A protein surface that mixes charged and nonpolar groups poses a chemical problem: a binder must cover the hydrocarbon while compensating any charges it deprives of water. The site considered here, on a DUF2795 domain-containing protein from a Chloroflexota bacterium, was of this kind. Its helices placed acidic and basic side chains among leucines and prolines, beside a short hydrophobic loop. Every effect described rests on a model's rating of the interface, so structures and outcomes alike were computed, not measured.

The target sequence was: MLPRAEPKDWEEILELLEFPASLSEIMKRARDIGGIDHEVHEIIGRLPRDRYDSLEDFLKDIRKTYLADGIAPDKFPV

The starting binder was a nanobody with the sequence: QVQLQESGGGLVQPGGSLRLSCAASGTTDSLRTAGWYRQAPGKERELVASIIGRRLTSYAESVEGRFTISRDNVKNTLYLQMNSLKPEDTAMYYCRDQYSNSWGQGTQVTVSS

The predicted pose of the binder on its target:
Amino acid sequence: MLPRAEPKDWEEILELLEFPASLSEIMKRARDIGGIDHEVHEIIGRLPRDRYDSLEDFLKDIRKTYLADGIAPDKFPV
Amino acid sequence: QVQLQESGGGLVQPGGSLRLSCAASGTTDSLRTAGWYRQAPGKERELVASIIGRRLTSYAESVEGRFTISRDNVKNTLYLQMNSLKPEDTAMYYCRDQYSNSWGQGTQVTVSS
Repeated sequence: MLPRAEPKDWEEILELLEFPASLSEIMKRARDIGGIDHEVHEIIGRLPRDRYDSLEDFLKDIRKTYLADGIAPDKFPV
Repeated sequence: QVQLQESGGGLVQPGGSLRLSCAASGTTDSLRTAGWYRQAPGKERELVASIIGRRLTSYAESVEGRFTISRDNVKNTLYLQMNSLKPEDTAMYYCRDQYSNSWGQGTQVTVSS
């Protein structure tokens, strides 16, 4: 199974985030940018924590979400 | 089509250091989002370190504080500086360019006394 989002779709939001951040703040930033990929929005909306202290913690949960969706680690876009 | 060539692997004692290089050729803008992966015999390939876009980096917990990923945009080369090496770091190391989903053929790192 392959992700539909490409690395550039994730870069668009990731390069604008500052940590620590709440999931609400991250979701608002994704909406405010406009044109963010649907899969990026959907993944972020399903993350398990309501607050992320670092980029590393955020990426870890994104990767876990891809893994649970059946994406192999060597196919992750990030 | 991006072609990736890893180098810098070898045999090293525990506590030693190695620097891996991954040279990209082919299309431009290679290695913008890219990473190092490793695979030990009988195990799944795992992400070790990645660069995302201009300057964001990410590391596996097992290597954080010991490994440093970097990129030279002029040489179009991705690096992995590996310090304080442990036997558990023994694996084939692969470079991946996320944009093209291209992989190198790998370079072997063996940490053994």

Residues were numbered sequentially along each chain, without an antibody numbering scheme. Of the nanobody's binding loops, CDR1 initially met target Pro7 and Glu11, CDR2 lay across the helices bearing target Leu14 and Leu59, and CDR3 reached both the Pro7 region and the target's C-terminal segment. Each mutation was made on the best design so far, termed the baseline, and compared with it.

In the first trial, I52Y in CDR2 lowered computed binding. The isoleucine had rested against target Leu59 and Val78, and the model could not place the tyrosine variant reliably. The larger, more polar side chain may have been difficult to accommodate in this design.

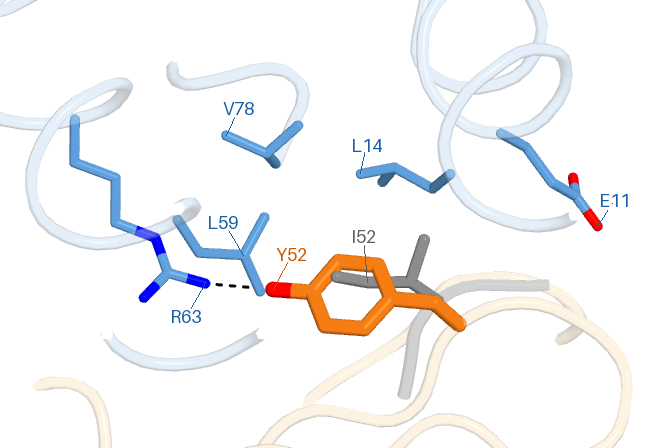
I52Y is shown with the old side chain in gray, the new one in orange, and target Glu11, Leu14, Leu59, Arg63 and Val78 in blue. These views use one predicted model apiece and draw its polar contacts as dashes; the text follows the consensus of the predictions, so the two can differ.

R96D, in CDR3, was predicted to be harmful. The arginine had touched target Lys75 and hydrogen-bonded to the backbone of Asp74 and Phe76, whereas the variant had no dependable binding geometry. Aspartate is shorter and cannot donate hydrogen bonds to backbone carbonyls, and its charge may also have been repelled by Asp74.

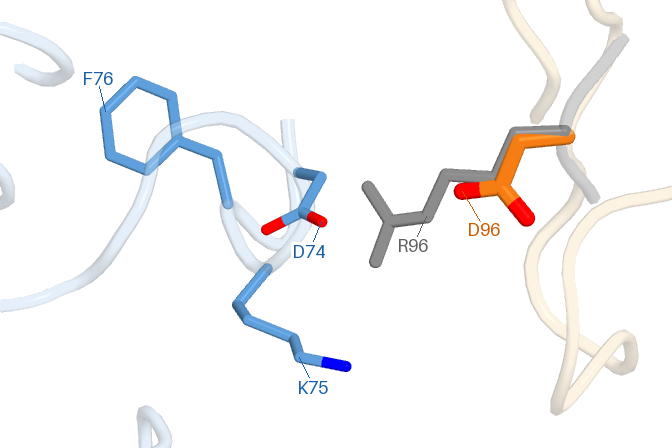
The R96D variant is laid onto the earlier design's pose, beside target Asp74, Lys75 and Phe76.

With Q98F, also in CDR3, computed binding rose sharply, and the variant became the baseline. Glutamine had contacted only target Pro7, while phenylalanine reached Pro77 and Val78 as well. Its flat, nonpolar ring probably suited this patch of proline and valine better than an amide did. Elsewhere, binder Ile52 gained contact with target Leu14.

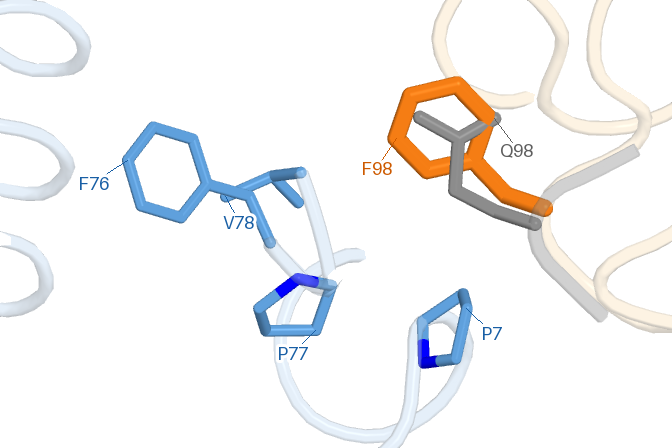
Q98F is shown with target Pro7, Phe76, Pro77 and Val78.

G53A in CDR2 made the nanobody more likely to bind, by the model, and was carried forward. A hydrogen bond from the glycine backbone to target Glu11 gave way to packing against Glu11 and Glu15, suggesting that the methyl group filled a small gap. The binder also gained a salt bridge from Arg32 to target Glu15, a contact from Tyr37 to target Pro73, and a hydrogen bond from Ser50 to target Arg63.

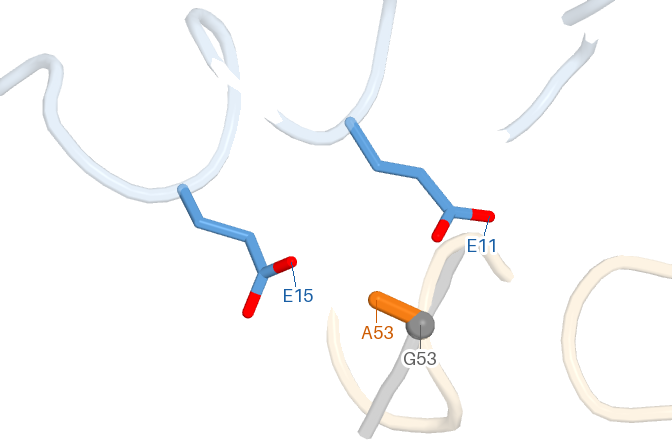
G53A is shown with target Glu11 and Glu15.

The next trial, L56P in CDR2, sent computed binding steeply down. The leucine had lain against target Leu14, Glu15 and Leu55, and no trustworthy complex emerged with proline. Proline has less reach and restricts the backbone, so it may have both removed hydrophobic contact and distorted the loop.

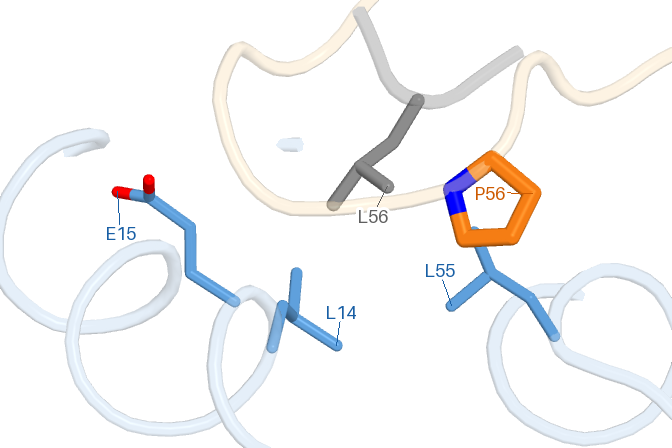
L56P is shown with target Leu14, Glu15 and Leu55.

S58R, further along CDR2, was predicted to be very harmful. Serine had hydrogen-bonded to target Arg63 in the baseline, but the variant's placement was uncertain. A long cationic side chain could have crowded this position and brought like charges together.

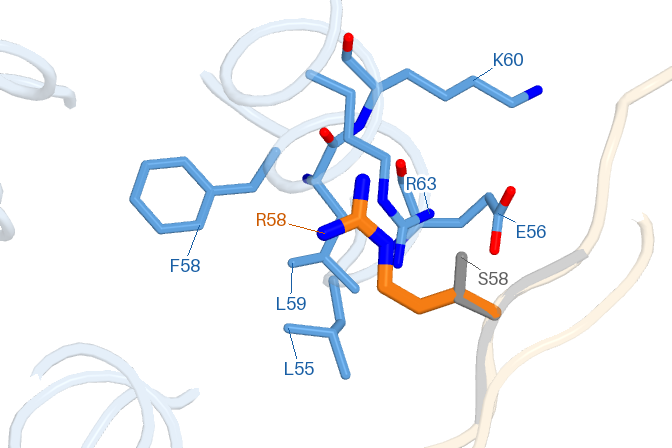
The S58R variant is laid onto the earlier design's pose, near target residues including Leu55, Glu56, Leu59 and Arg63.

L56R left the design far less likely to bind, according to the model. No reliable arrangement replaced the leucine's contacts with target Leu14, Glu15 and Leu55, although arginine might in principle have paired with the glutamate. Together with the proline result, this suggested that the position depended on nonpolar packing.

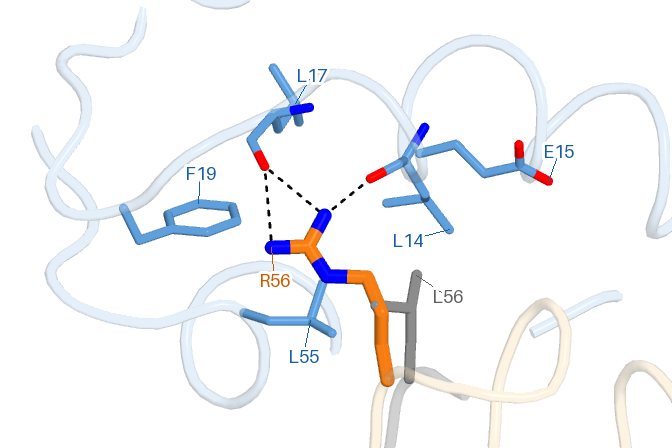
L56R is shown with target Leu14, Glu15, Leu17, Phe19 and Leu55.

After Y99F in CDR3, computed binding fell greatly. Tyrosine had packed against target Pro7, Lys8 and Glu11 and hydrogen-bonded to Glu11, whereas phenylalanine merely grazed Pro7 and Lys8. Binder Tyr37 also lost contact with target Pro73, as did binder Ile52 with target Glu11. Since the two side chains differ only by a hydroxyl, its bond to the glutamate probably helped to secure this region.

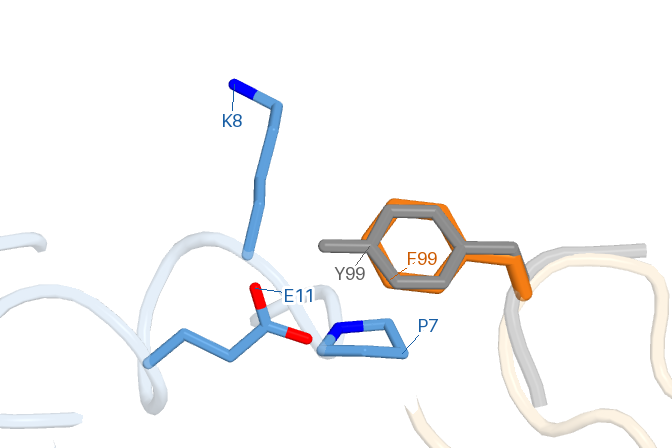
Y99F is shown with target Pro7, Lys8 and Glu11.

F98W was strongly harmful in the prediction. In the baseline, phenylalanine lay against target Phe76, Pro77 and Val78; tryptophan contacted Pro7, Pro77 and Val78 and hydrogen-bonded to the Phe76 backbone. These local contacts did not explain the decline. However, binder Tyr37 parted from target Pro73, and binder Leu47 and Ser50 from target Arg63, so the larger ring may have displaced other parts of the interface.

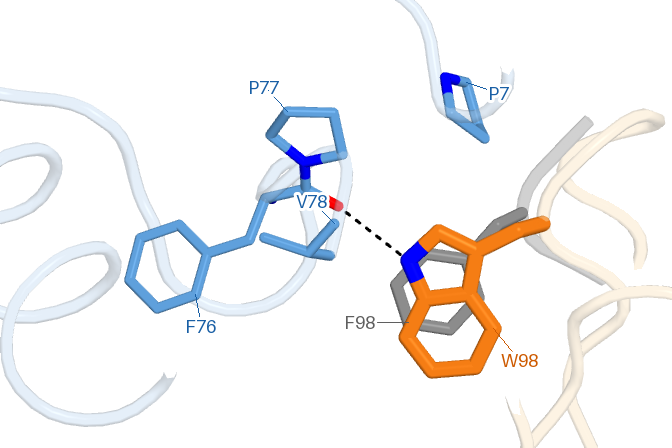
F98W is shown with target Pro7, Phe76, Pro77 and Val78.

A53F caused a large drop in computed binding. Alanine had fitted against target Glu11 and Glu15, and the model found no convincing complex for phenylalanine. A space that accepted a methyl group was probably too small, or too acidic at its edges, for a benzyl group.

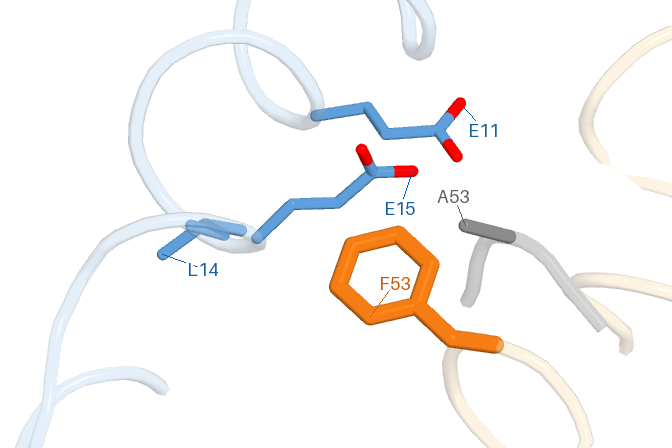
A53F is shown with target Glu11, Leu14 and Glu15.

I52Y, tried again on a baseline now carrying Q98F+G53A, was predicted to be helpful and was kept. Tyrosine preserved the isoleucine's contacts with target Leu14, Leu59 and Val78, gave up that with Glu11, and added a hydrogen bond to Arg63. Binder Arg96 gained a bond to the backbone of target Asp74, while binder Tyr37 lost its interactions with target Pro73 and Asp74. The reversal from the first trial suggested that the intervening mutations had positioned the loop to use both ring and hydroxyl, although their separate roles were not isolated.

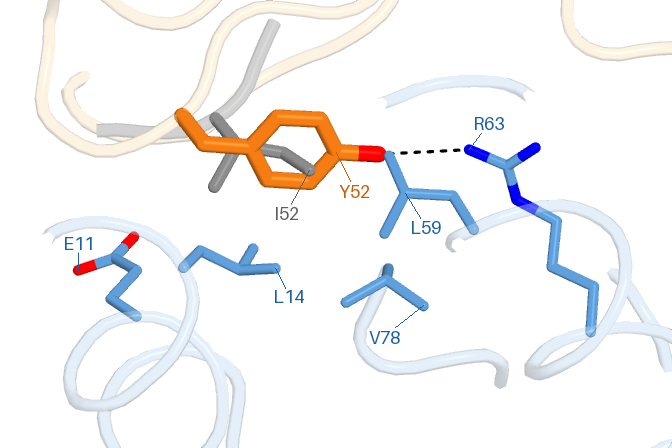
I52Y is shown with target Glu11, Leu14, Leu59, Arg63 and Val78.

T33K in CDR1 made binding much less likely, by the model. Threonine had hydrogen-bonded to target Glu11, and the lysine variant could not be positioned with confidence. Despite its complementary charge, lysine was perhaps too long to replace a short-range hydroxyl contact.

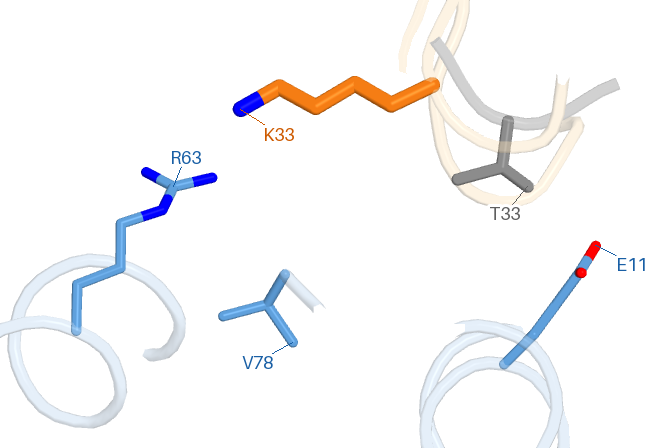
T33K is shown with target Glu11, Arg63 and Val78.

T57I in CDR2 was predicted to be harmless but brought no clear gain, so the baseline stood. Both side chains only brushed target Leu55, as expected of a peripheral position. A new hydrogen bond from binder Tyr52 to the backbone of target Val78 made no evident difference.

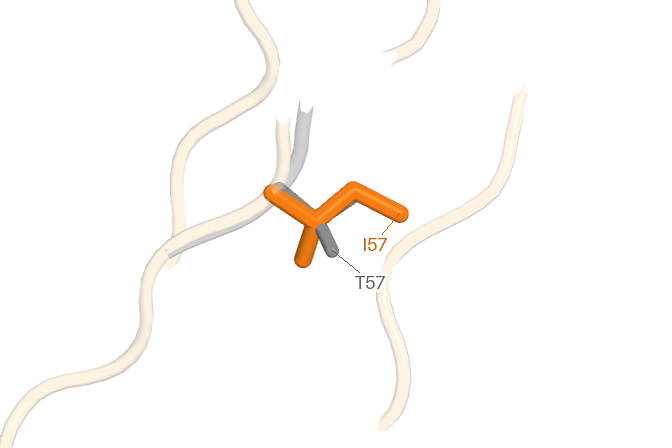
T57I is shown with no target residue close enough to be drawn.

With T33A, computed binding went down substantially. The hydrogen bond to target Glu11 disappeared, leaving alanine in marginal contact with Pro7 and Glu11. Binder Phe98 lost contact with target Pro77, and a new backbone bond from binder Ala53 to target Glu11 did not compensate. Both substitutions at position 33 thus pointed to a need for a compact hydrogen-bonding side chain.

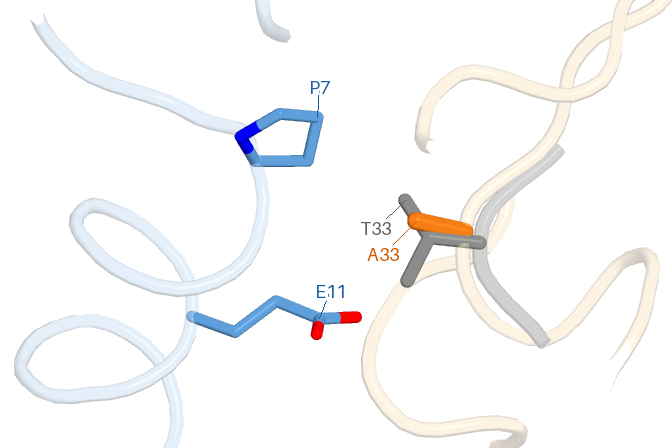
T33A is shown with target Pro7 and Glu11.

Y59N in CDR2 left computed binding essentially unchanged and was not adopted. Tyrosine and asparagine alike scarcely reached target Glu56, which probably explained why so large a change in shape mattered so little.

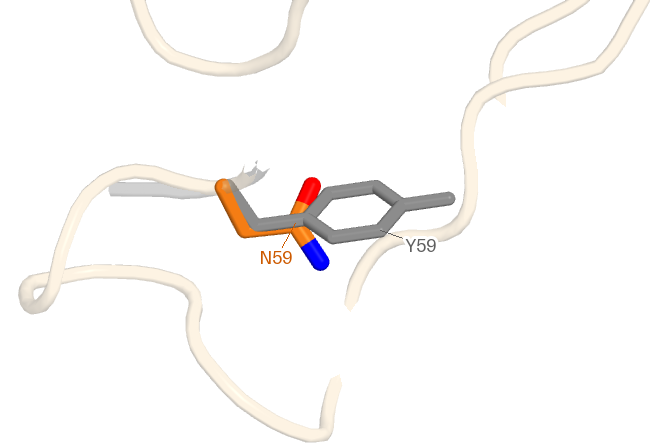
Y59N is shown without target residues, none being near enough to draw.

S58G was predicted to do considerable harm. In this baseline, serine rested on target Leu55 and hydrogen-bonded to Glu56, while glycine retained only a faint contact with Glu56. Lost packing, the missing bond or greater backbone flexibility could each have contributed.

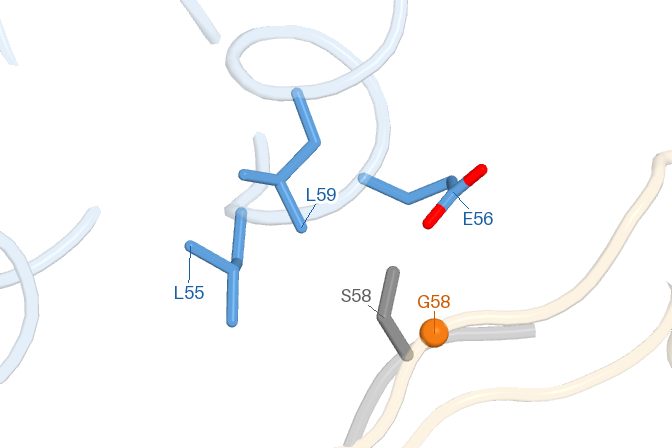
S58G is shown with target Leu55, Glu56 and Leu59.

Y99F, repeated on the baseline containing Tyr52, again lowered computed binding, though less severely. This time the ring stayed against target Pro7, Lys8 and Glu11, and binder Ala53 gained a backbone bond to that glutamate. The tyrosine's hydrogen bond to Glu11 was still lost, strengthening the inference that the hydroxyl mattered in itself.

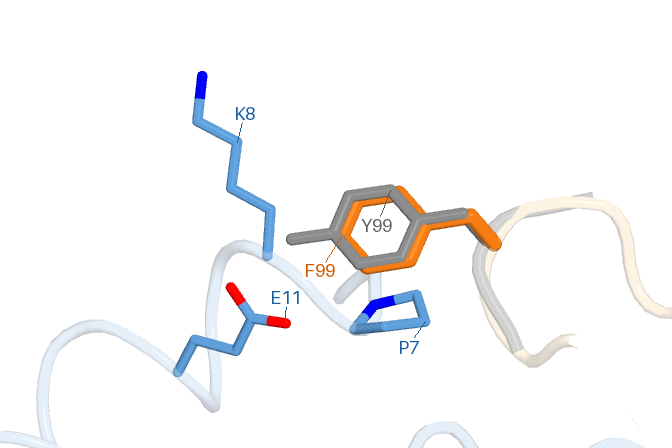
Y99F is shown beside target Pro7, Lys8 and Glu11.

S58A raised computed binding and became the baseline. Alanine kept the contact with target Leu55 and replaced the serine's hydrogen bond to Glu56 with packing, while binder Asn101 gained a bond to the backbone of target Asp74. The hydroxyl was therefore apparently dispensable here. Taken with the glycine and arginine results, this suggested a space best filled by a small side chain.

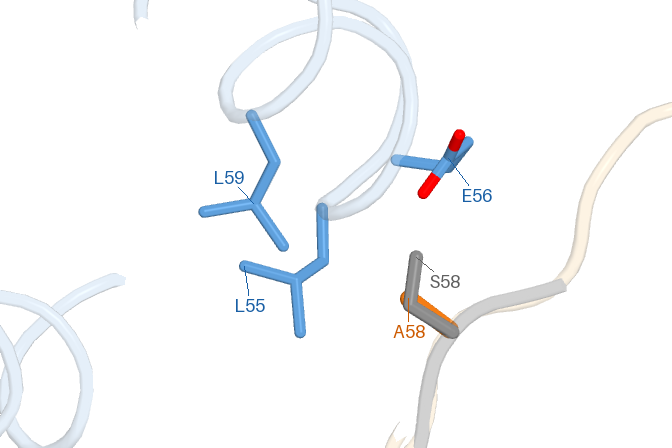
S58A is shown with target Leu55, Glu56 and Leu59.

The best design overall carried I52Y+G53A+S58A+Q98F. By the model, it was far more likely to bind than the starting nanobody, and its interface was predicted with confidence.

Its sequence was: QVQLQESGGGLVQPGGSLRLSCAASGTTDSLRTAGWYRQAPGKERELVASIYARRLTAYAESVEGRFTISRDNVKNTLYLQMNSLKPEDTAMYYCRDFYSNSWGQGTQVTVSS

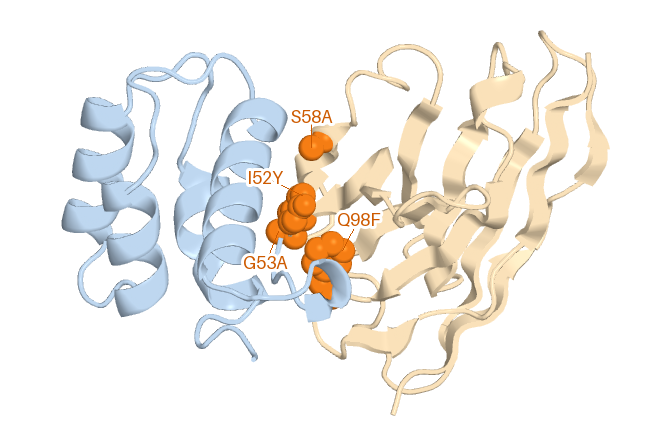
The whole final complex is shown with the target in pale blue, the binder in pale orange, and side chains that differ from the start as orange spheres.

The predictions favored a binder that covered this target's nonpolar patches with side chains of closely matched size. Binder Phe98 lay against target Pro7, Pro77 and Val78, and binder Leu56 against target Leu14 and Glu15. Binder Tyr52 covered target Leu14, Leu59 and Val78 while bonding to Arg63, but was preferred only once Q98F+G53A was present. At binder positions 53 and 58, alanine was favored over both glycine and the bulky residues tried.

Among polar contacts, the predictions favored hydroxyls at binder Thr33 and Tyr99 for target Glu11, and arginine at binder position 96 for the backbone of target Asp74 and Phe76. Binder Arg32 and Arg55 formed salt bridges with target Glu11 and Glu15, respectively, though neither was varied, and binder positions 57 and 59 tolerated the changes tried. The binder changes to avoid, by the model, were removing the hydroxyls at 33 and 99, reversing the charge at 96, placing proline at 56, introducing long cationic side chains at 33, 56 or 58, and using oversized rings at 53 or 98.